Side-chain swaps in a minibinder against a Hahella DUF3990 protein

This site poses a problem of mixed chemistry. It is rich in lysine and arginine, many of them on loops, yet it also exposes nonpolar side chains from a helix and its surroundings. A binder has to cover the nonpolar surface without leaving nearby charges stripped of water and unpaired. The target is a DUF3990 domain-containing protein from Hahella sp. CCB-MM4, possibly a single domain of it, and the binder is a 70-residue minibinder. All structures and binding effects described here are computed predictions, not measurements.

Target sequence: MVMPGPRVDVSYGGARQVSVVPNNADDFVTFYHGTSPEKASDIRLNGIDLSKSKPRNDFGDGFYMTTSRDDAIQSAKMVNLEQDVLEFRVPKSEFDNLNNLKFDSPNQEWADFVSFNKELDVPYLPPKEWALPKFDTVTGPLYRDLLPDGRIKNWVGRADQTSIHTDTAVDLFNRYLVQ

Starting binder: MVTEDDISDAALDAFDEAFARLEERGYDPETADEVAFEVARSVARAQRAGRPAGVDELLEPVLAEVLRQR

Computed backbone of the complex, before any changes:
């Protein structure tokens, strides 16, 4: 689970203060999406539109985010003259109720999944029953952690990406888009 | 005239191609990422300027510049 939402500082001083933890009500997972100002305005007005997904994305058709605001900014800067960043502050309890697939590392299962979704010409691609929308969200390493022949390389680096793929997830994220 | 979506698509494709080529040549992922990022930006800028350029033209000059600045 992505961790960057605001943290309530819970002190264990005084006896009874520790037993009341308001941070459960305030716990959030925060996601960022970097894009052009025009696309950001469209999403603020109309919400996330999964039909605008590009083909051959790492985790399939979906809307892609990161928990690193800096990574979102850099991604937007790569392709846009000007950039904006959308922020989604999703209550952790509601996010955890989604059907979430998480790859903890760039392991073989992740490599097969990415190779399948990017339509790479590599051996032993996973069967089509892996195809979405079995999951509401997918979190894991970026494609850059593969070698050109589909093998996994040892790399640690940037924050994972998180994609959403279902109307259920879209509805949740749209409700928590910071205006 | 190309659209902003066409430019964005070209830049993202260039990033993936440059990254993959540098990784195959043995560059560490951080170097490959930095160079691929700058190649992608250069592709987008070239298309906006009406002078399209691709990974084949841009990879080596960008790589050399990134390495020189270190």
């Amino acid at each position: 689970m992505v961790m960057p939402g605001p943290r309530v500082d819970v002190s264990y001083g005084g006896a009874r203060q520790v037993s009341v933890v308001p941070n459960n009500a305030d716990d959030f997972v925060t996601f960022y999406h970097g894009t052009s100002p025009e696309k950001a305005s469209d999403i603020r007005l109309n919400g996330i539109d999964l039909s605008k997904s590009k083909p051959r994305n790492d985790f399939g058709d979906g809307f892609y985010m990161t928990t690193s605001r800096d990574d979102a900014i850099q991604s937007a800067k790569m392709v846009n003259l000007e950039q904006d960043v959308l922020e989604f502050r999703v209550p952790k309890s509601e996010f955890d109720n989604l059907n979430n697939l998480k790859f903890d590392s760039p392991n073989q299962e992740w490599a097969d999944f990415v190779s399948f979704n990017k339509e790479l010409d590599v051996p032993y691609l996973p069967p089509k029953e892996w195809a979405l929308p079995k999951f509401d969200t997918v979190t894991g390493p970026l494609y850059r952690d593969l070698l050109p022949d589909g093998r996994i390389k040892n790399w640690v680096g940037r924050a994972d990406q998180t994609s959403i793929h279902t109307d259920t997830a879209v509805d949740l994220f749209n409700r928590y888009l910071v205006q | 005239m190309v659209t902003e979506d066409d430019i964005s698509d070209a830049a993202l494709d260039a990033f993936d191609e440059a990254f993959a080529r540098l990784e195959e040549r043995g560059y560490d992922p951080e170097t490959a990422d930095e160079v691929a990022f700058e190649v992608a930006r250069s592709v987008a800028r070239a298309q906006r300027a009406g002078r399209p350029a691709g990974v084949d033209e841009l990879l080596e000059p960008v790589l050399a510049e990134v390495l020189r600045q270190r």

The binder meets the target with its first two helices. Each candidate is compared with the parent sequence, meaning the best design up to that point. Every swap is in the binder.

1. F15G removes a ring on helix 1 that rests against the target's M78 and R144. The swap is predicted to be harmful, and the parent sequence is kept. The candidate cannot be placed on the target with confidence. Glycine offers nothing to cover the methionine or the arginine's long stem, and it also tends to loosen a helix, so either effect could be responsible.

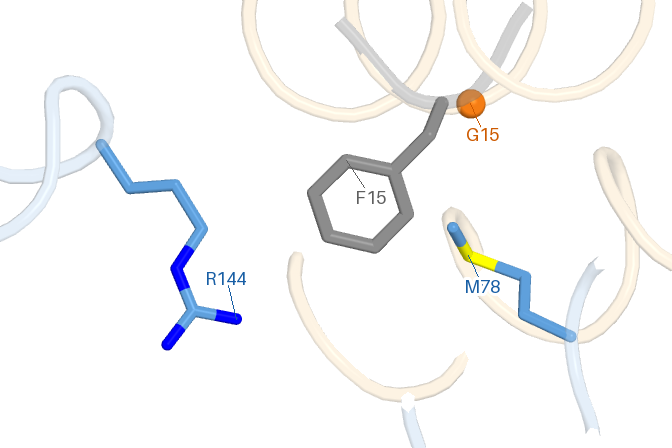
F15G laid onto the parent's pose near target M78 and R144, with the old side chain in gray, the new residue in orange and target residues in blue. Throughout, dashed lines are the polar contacts of just the one model drawn; the description keeps to bonds found in a majority of the models.

2. F37V replaces a helix 2 phenylalanine that lies across the target's Q74, K77 and M78. This candidate ranks lower and is set aside. No reliable binding geometry emerges. Valine is nonpolar too, but it is probably too short to span this stretch of the target helix.

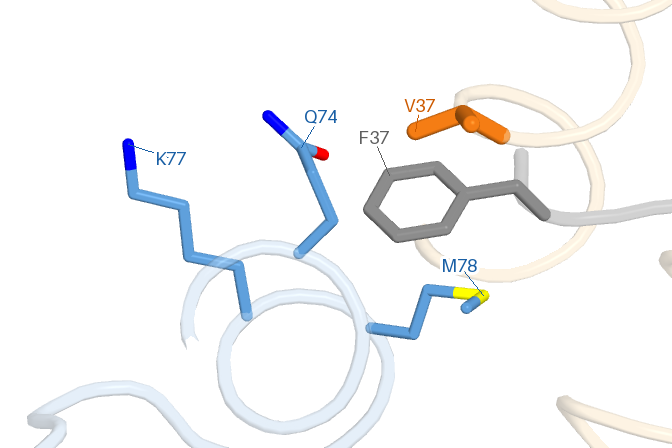
F37V with target Q74, K77 and M78.

3. L12Y changes a helix 1 leucine that only grazes the target's M78. The candidate is predicted to bind far better and becomes the parent sequence. Y12 sits firmly against both M78 and V79 of the target. The longer, flatter side chain likely covers nonpolar surface that leucine could hardly reach, while its hydroxyl suits the polar surroundings.

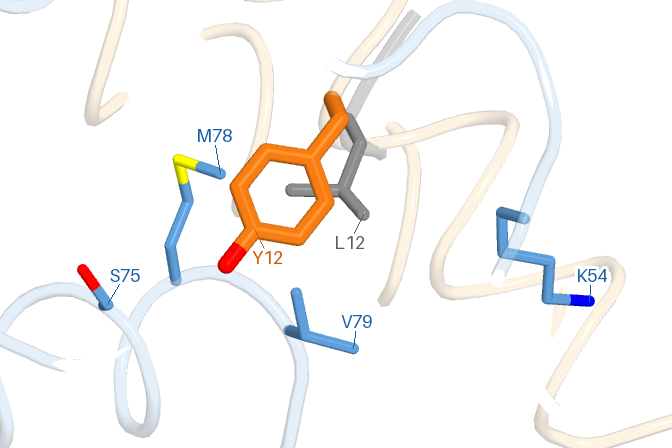
L12Y with target K54, S75, M78 and V79.

4. A11S, E23Q and P29Y come together. In the parent, A11 brushes the target's M78 and V79, E23 leans on its L147, and P29, on helix 2, meets its K153 and W155. The set is predicted to stabilize the complex, and all three swaps are carried forward. S11 remains peripheral. Q23 hydrogen-bonds to target K153 and lies against it and W155, while Y29 contacts target R144, W155 and G157. The binder's D33 loses its salt bridge to target R158. A better fit to this loop region plausibly outweighs that loss, but no single swap can be credited.

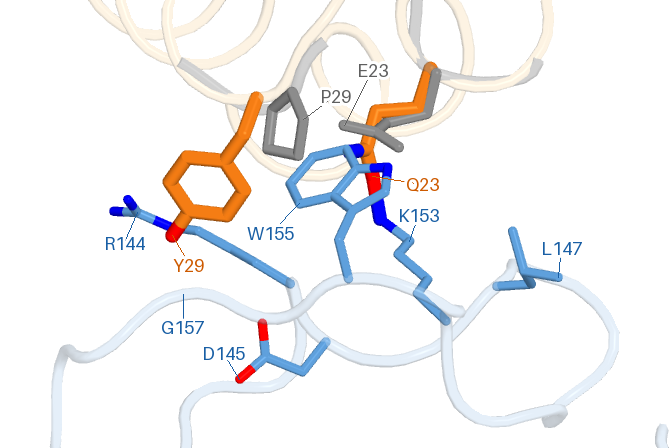
P29Y and E23Q with target R144, L147, K153, W155 and G157.

5. S8R lengthens a helix 1 residue that makes only glancing contact with the target's K39 and V79. The swap is predicted to be helpful and joins the parent sequence. R8 hydrogen-bonds to the backbone of target K52 and lies along K54 and V79, while the binder's Q23 and Y29 slip off target W155. The arginine also brings its positive charge close to target K39. Its reach and backbone hydrogen bond appear to repay that repulsion.

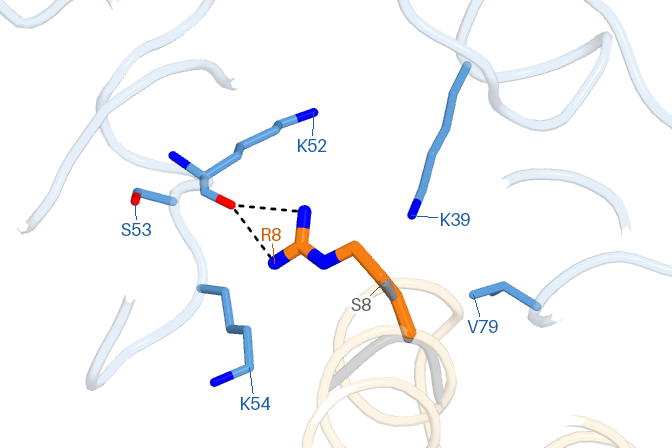
S8R with target K39, K52, S53, K54 and V79.

6. D16V alters a helix 1 aspartate that forms a salt bridge with the target's K118 and touches its Y143, while sitting near the like-charged D58. The candidate ranks far lower and is dropped. Its position on the target is uncertain. Valine would remove the repulsion from D58 but also leave K118 without its partner, which suggests that the salt bridge matters more.

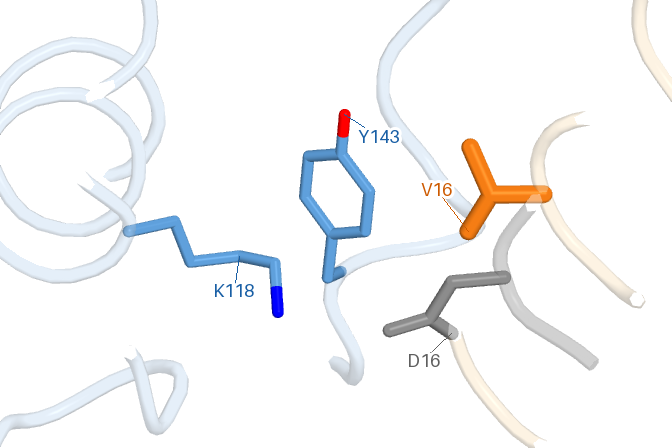
D16V with target K118 and Y143.

7. Y12W, E30Q and F37I are combined. The parent's Y12 now contacts the target's K54 as well as M78 and V79, E30 pairs with target R158, and F37 covers target Q74, K77 and M78. The combination is predicted to destabilize the complex severely, so the parent sequence stands. No dependable complex is obtained. A bulkier ring, a neutralized charge and a lost ring could each contribute, the last in keeping with F37V.

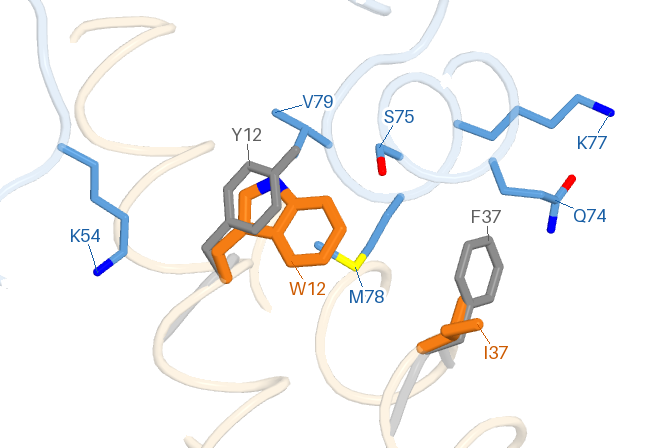
Y12W and F37I laid onto the parent's pose, with target K54, Q74, K77, M78 and V79.

8. D9V replaces a helix 1 aspartate lying against the target's K54. Binding is predicted to be much worse, and the swap is not kept. The candidate finds no well-defined placement. D9 forms a salt bridge with K54 in the starting design but not in this parent, so its contacts do not fully explain so large a drop. General attraction to the basic loop may matter, as may valine's modest suitability for helices.

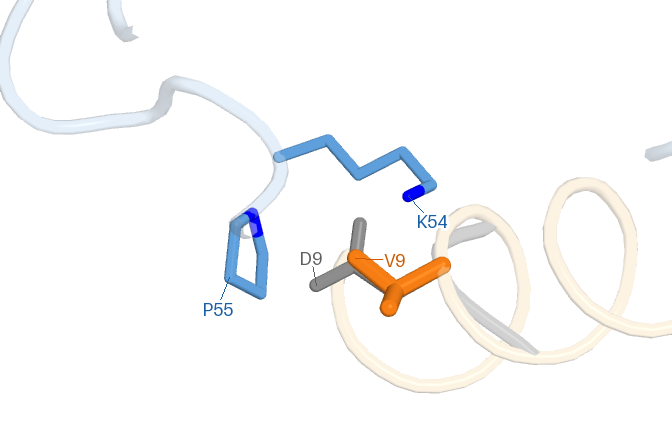
D9V laid onto the parent's pose, with target K54 and P55.

9. E4K, D9Y and A44S span both interface helices. E4 skims the target's K39 and N80, D9 adjoins its K54, and A44 nestles against its V79. Together they are predicted to be very harmful, and none is adopted. The binding mode is unresolved. The swaps make the binder more positive opposite a basic surface and put a hydroxyl beside a nonpolar side chain; their separate costs are unknown.

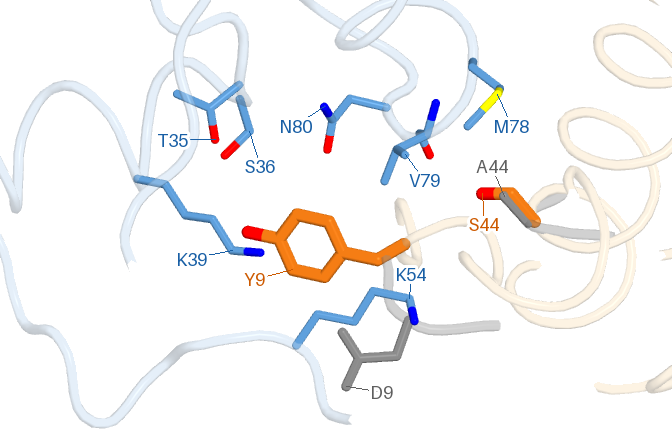
D9Y and A44S laid onto the parent's pose, with target K39, K54, M78, V79 and N80.

10. D13L, F15M and Y29L change residues that all face target arginines. D13 forms salt bridges with the target's K54 and R56, F15 meets its M78 and R144, and Y29 now hydrogen-bonds to R144 while lying against it and R158. The candidate ranks well below the parent sequence and is discarded. It yields no trustworthy arrangement. Aliphatic side chains cannot supply the charge pairing, the hydrogen bond or the flat ring faces, and any of these losses may contribute.

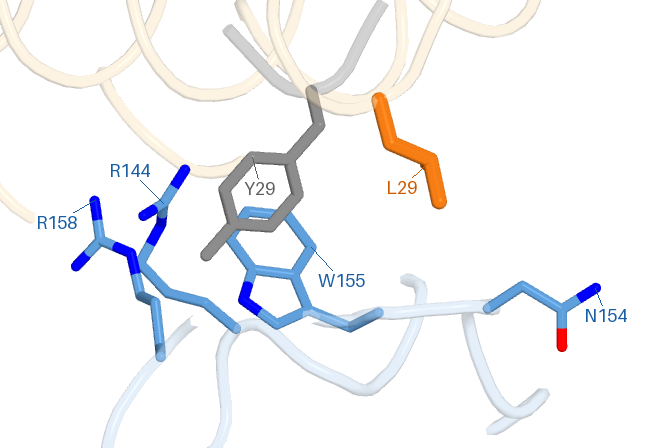
Y29L with target R144, N154, W155 and R158.

11. E30Q, F37Q and R41L all fall on helix 2. E30 is the partner of target R158, F37 spans target Q74, K77 and M78, and R41 also rests on M78. A large destabilization of the complex is predicted, leaving the parent sequence in place. How this candidate would dock is unclear. Loss of the F37 ring is a reasonable suspect given F37V, although the other swaps are never tested alone.

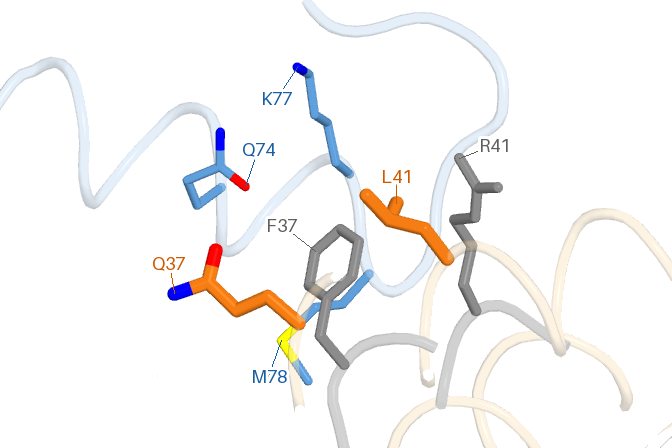
F37Q and R41L with target Q74, K77 and M78.

12. R48W exchanges a helix 2 arginine that hydrogen-bonds to the backbone of the target's V79 and lies against its L81. The candidate is predicted to bind worse and is not retained. W48 preserves both interactions, but helix 1 contacts change. The binder's E4 gains a hydrogen bond to target S36 and a contact with K39, and its D5 reaches target K54. Meanwhile R8 loses its hydrogen bond to target K52, and both R8 and Y12 leave K54. The cost may lie in this rearrangement, since the local contacts do not explain it.

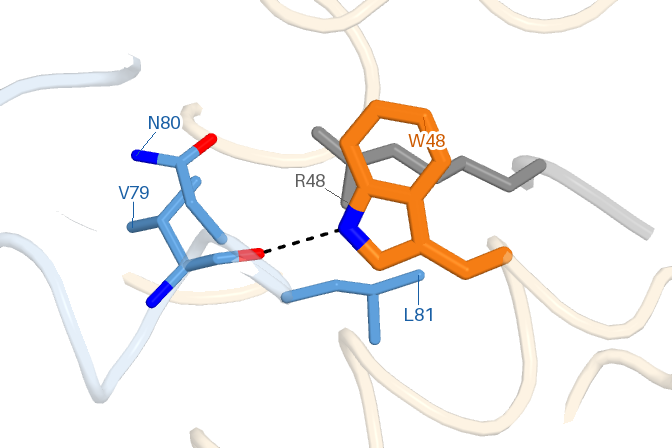
R48W with target V79, N80 and L81.

13. D16R reverses the charge of the aspartate that pairs with target K118, beside Y143 and D58. The swap is predicted to be strongly harmful and is rejected. No convincing docked structure results. Arginine might in principle pair with D58, but it would also confront K118. Together with D16V, this points to a need for an acidic partner for that lysine.

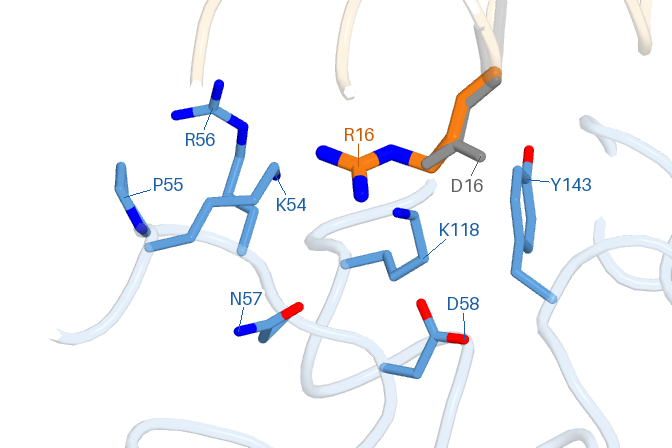
D16R laid onto the parent's pose, with target K54, R56, D58, K118 and Y143.

14. D33S shortens and neutralizes a helix 2 residue that forms a salt bridge with the target's R144. This candidate ranks far lower, so D33 stays. The complex is poorly determined. Serine cannot balance the arginine's charge, which is probably costly because the binder's F15, F19 and Y29 surround R144 and may shield it from water.

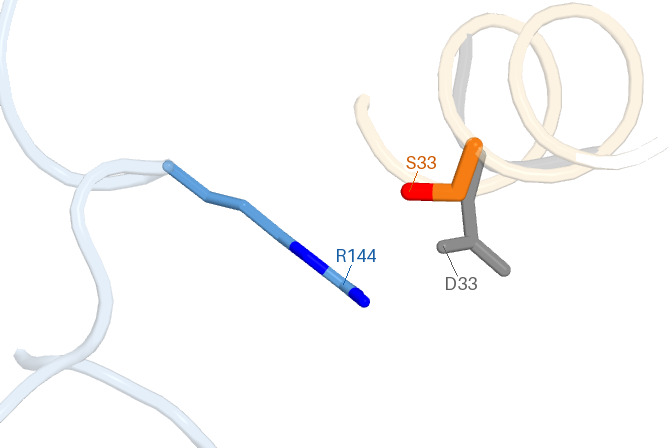
D33S laid onto the parent's pose, with target R144.

15. R41P changes the helix 2 arginine that rests on the target's M78. Predicted binding is much worse, and the parent sequence is unchanged. P41 still touches M78, but the binder shifts on the target. Its D33 regains a salt bridge to target R158, whereas D5 loses one to target K39, and R8 moves away from K39 and gives up its hydrogen bond to K52. Proline lacks the backbone NH needed within a helix, so distortion is a likely cause.

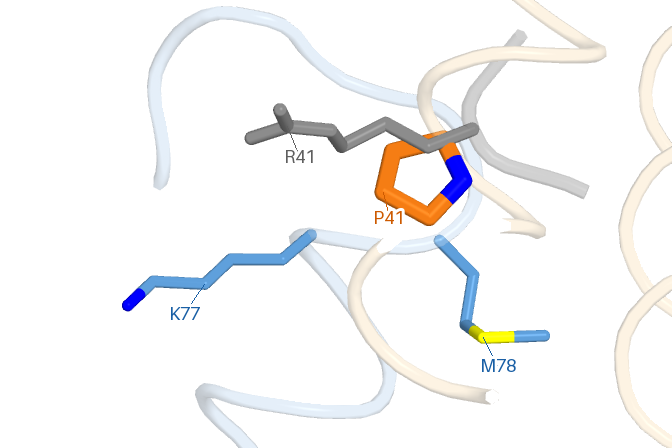
R41P with target K77 and M78.

16. D9E, F15N and R48K are made together. D9 borders the target's K54, F15 covers its M78 and R144, and R48 contacts its L81 and the V79 backbone. The candidate falls far lower in the ranking and is not carried forward. It has no credible placement. Every charge is conserved, so side-chain shape and polarity are the likely issue. Losing the F15 ring would fit the F15G result, but its share cannot be isolated.

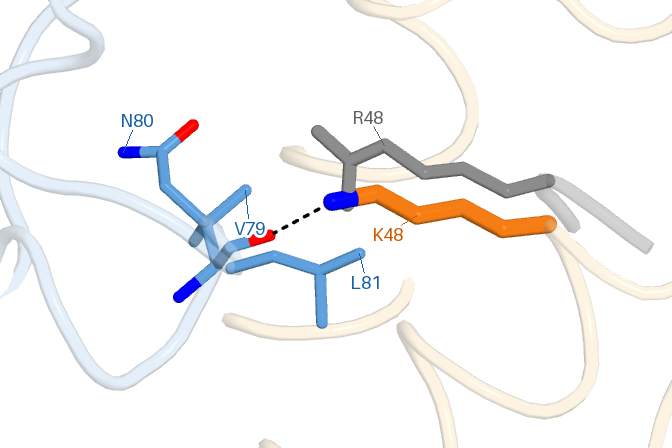
R48K with target V79, N80 and L81.

17. D9W, E24K and R48L replace residues that touch the target's K54, P148 and L81, respectively, with R48 also bonded to the V79 backbone. The set is predicted to destabilize the complex greatly and is dropped. W9 contacts target K54 and P55, K24 has no lasting partner, and L48 keeps L81 but cannot make the hydrogen bond. The binder's S11 settles against target V79, while R8 trades its hold on target K52 and K54 for contact with K39. The added contacts seemingly fail to offset the lost hydrogen bonds and acidic groups.

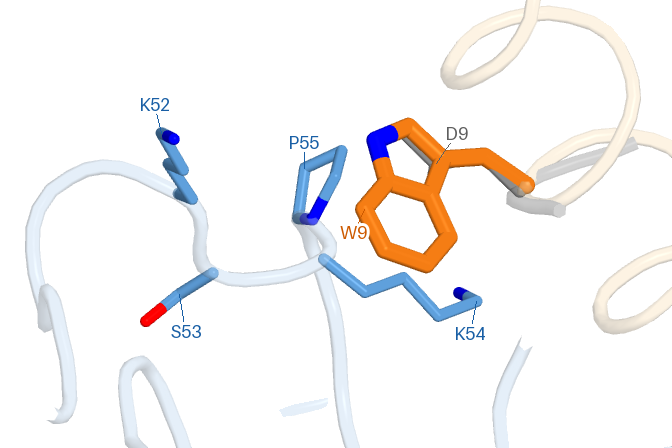
D9W with target K52, S53, K54 and P55.

The best design is candidate 5, which carries S8R, A11S, L12Y, E23Q and P29Y. It ranks far higher than the starting binder, and its interface is predicted with confidence.

Final binder: MVTEDDIRDASYDAFDEAFARLQERGYDYETADEVAFEVARSVARAQRAGRPAGVDELLEPVLAEVLRQR

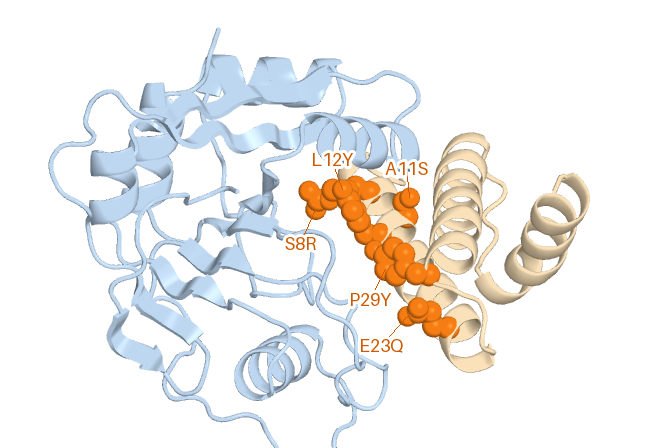
The final complex, with the target in pale blue, the binder in pale orange and side chains that differ from the start as orange spheres.

For this target, the predictions favor aromatic cover over its M78 and V79. The binder's Y12, F15 and F37 provide it, with A40, R41 and A44 alongside. Tyrosine at 12 gives the largest predicted gain, and shrinking either phenylalanine is unfavorable.

Around that center, the predictions favor acids opposite the target's basic residues. The evidence is clearest for binder D16 with target K118, D33 with R144, and D9 near K54. Binder D5, D13 and E30 pair with target K39, K54/R56 and R158, respectively, but are not tested individually. At the edges, long hydrogen-bond donors are preferred: binder R8 and R48 reach the target backbone at K52 and V79. Binder Q23 and Y29 suit target K153 and R144, though they are supported only as part of a group.

The changes to avoid, by these predictions, are removing the central rings, neutralizing or reversing the interface aspartates, placing proline within helix 2, and adding bulk at the edge that comes at the expense of R8's hold on the target's K52–K54 loop.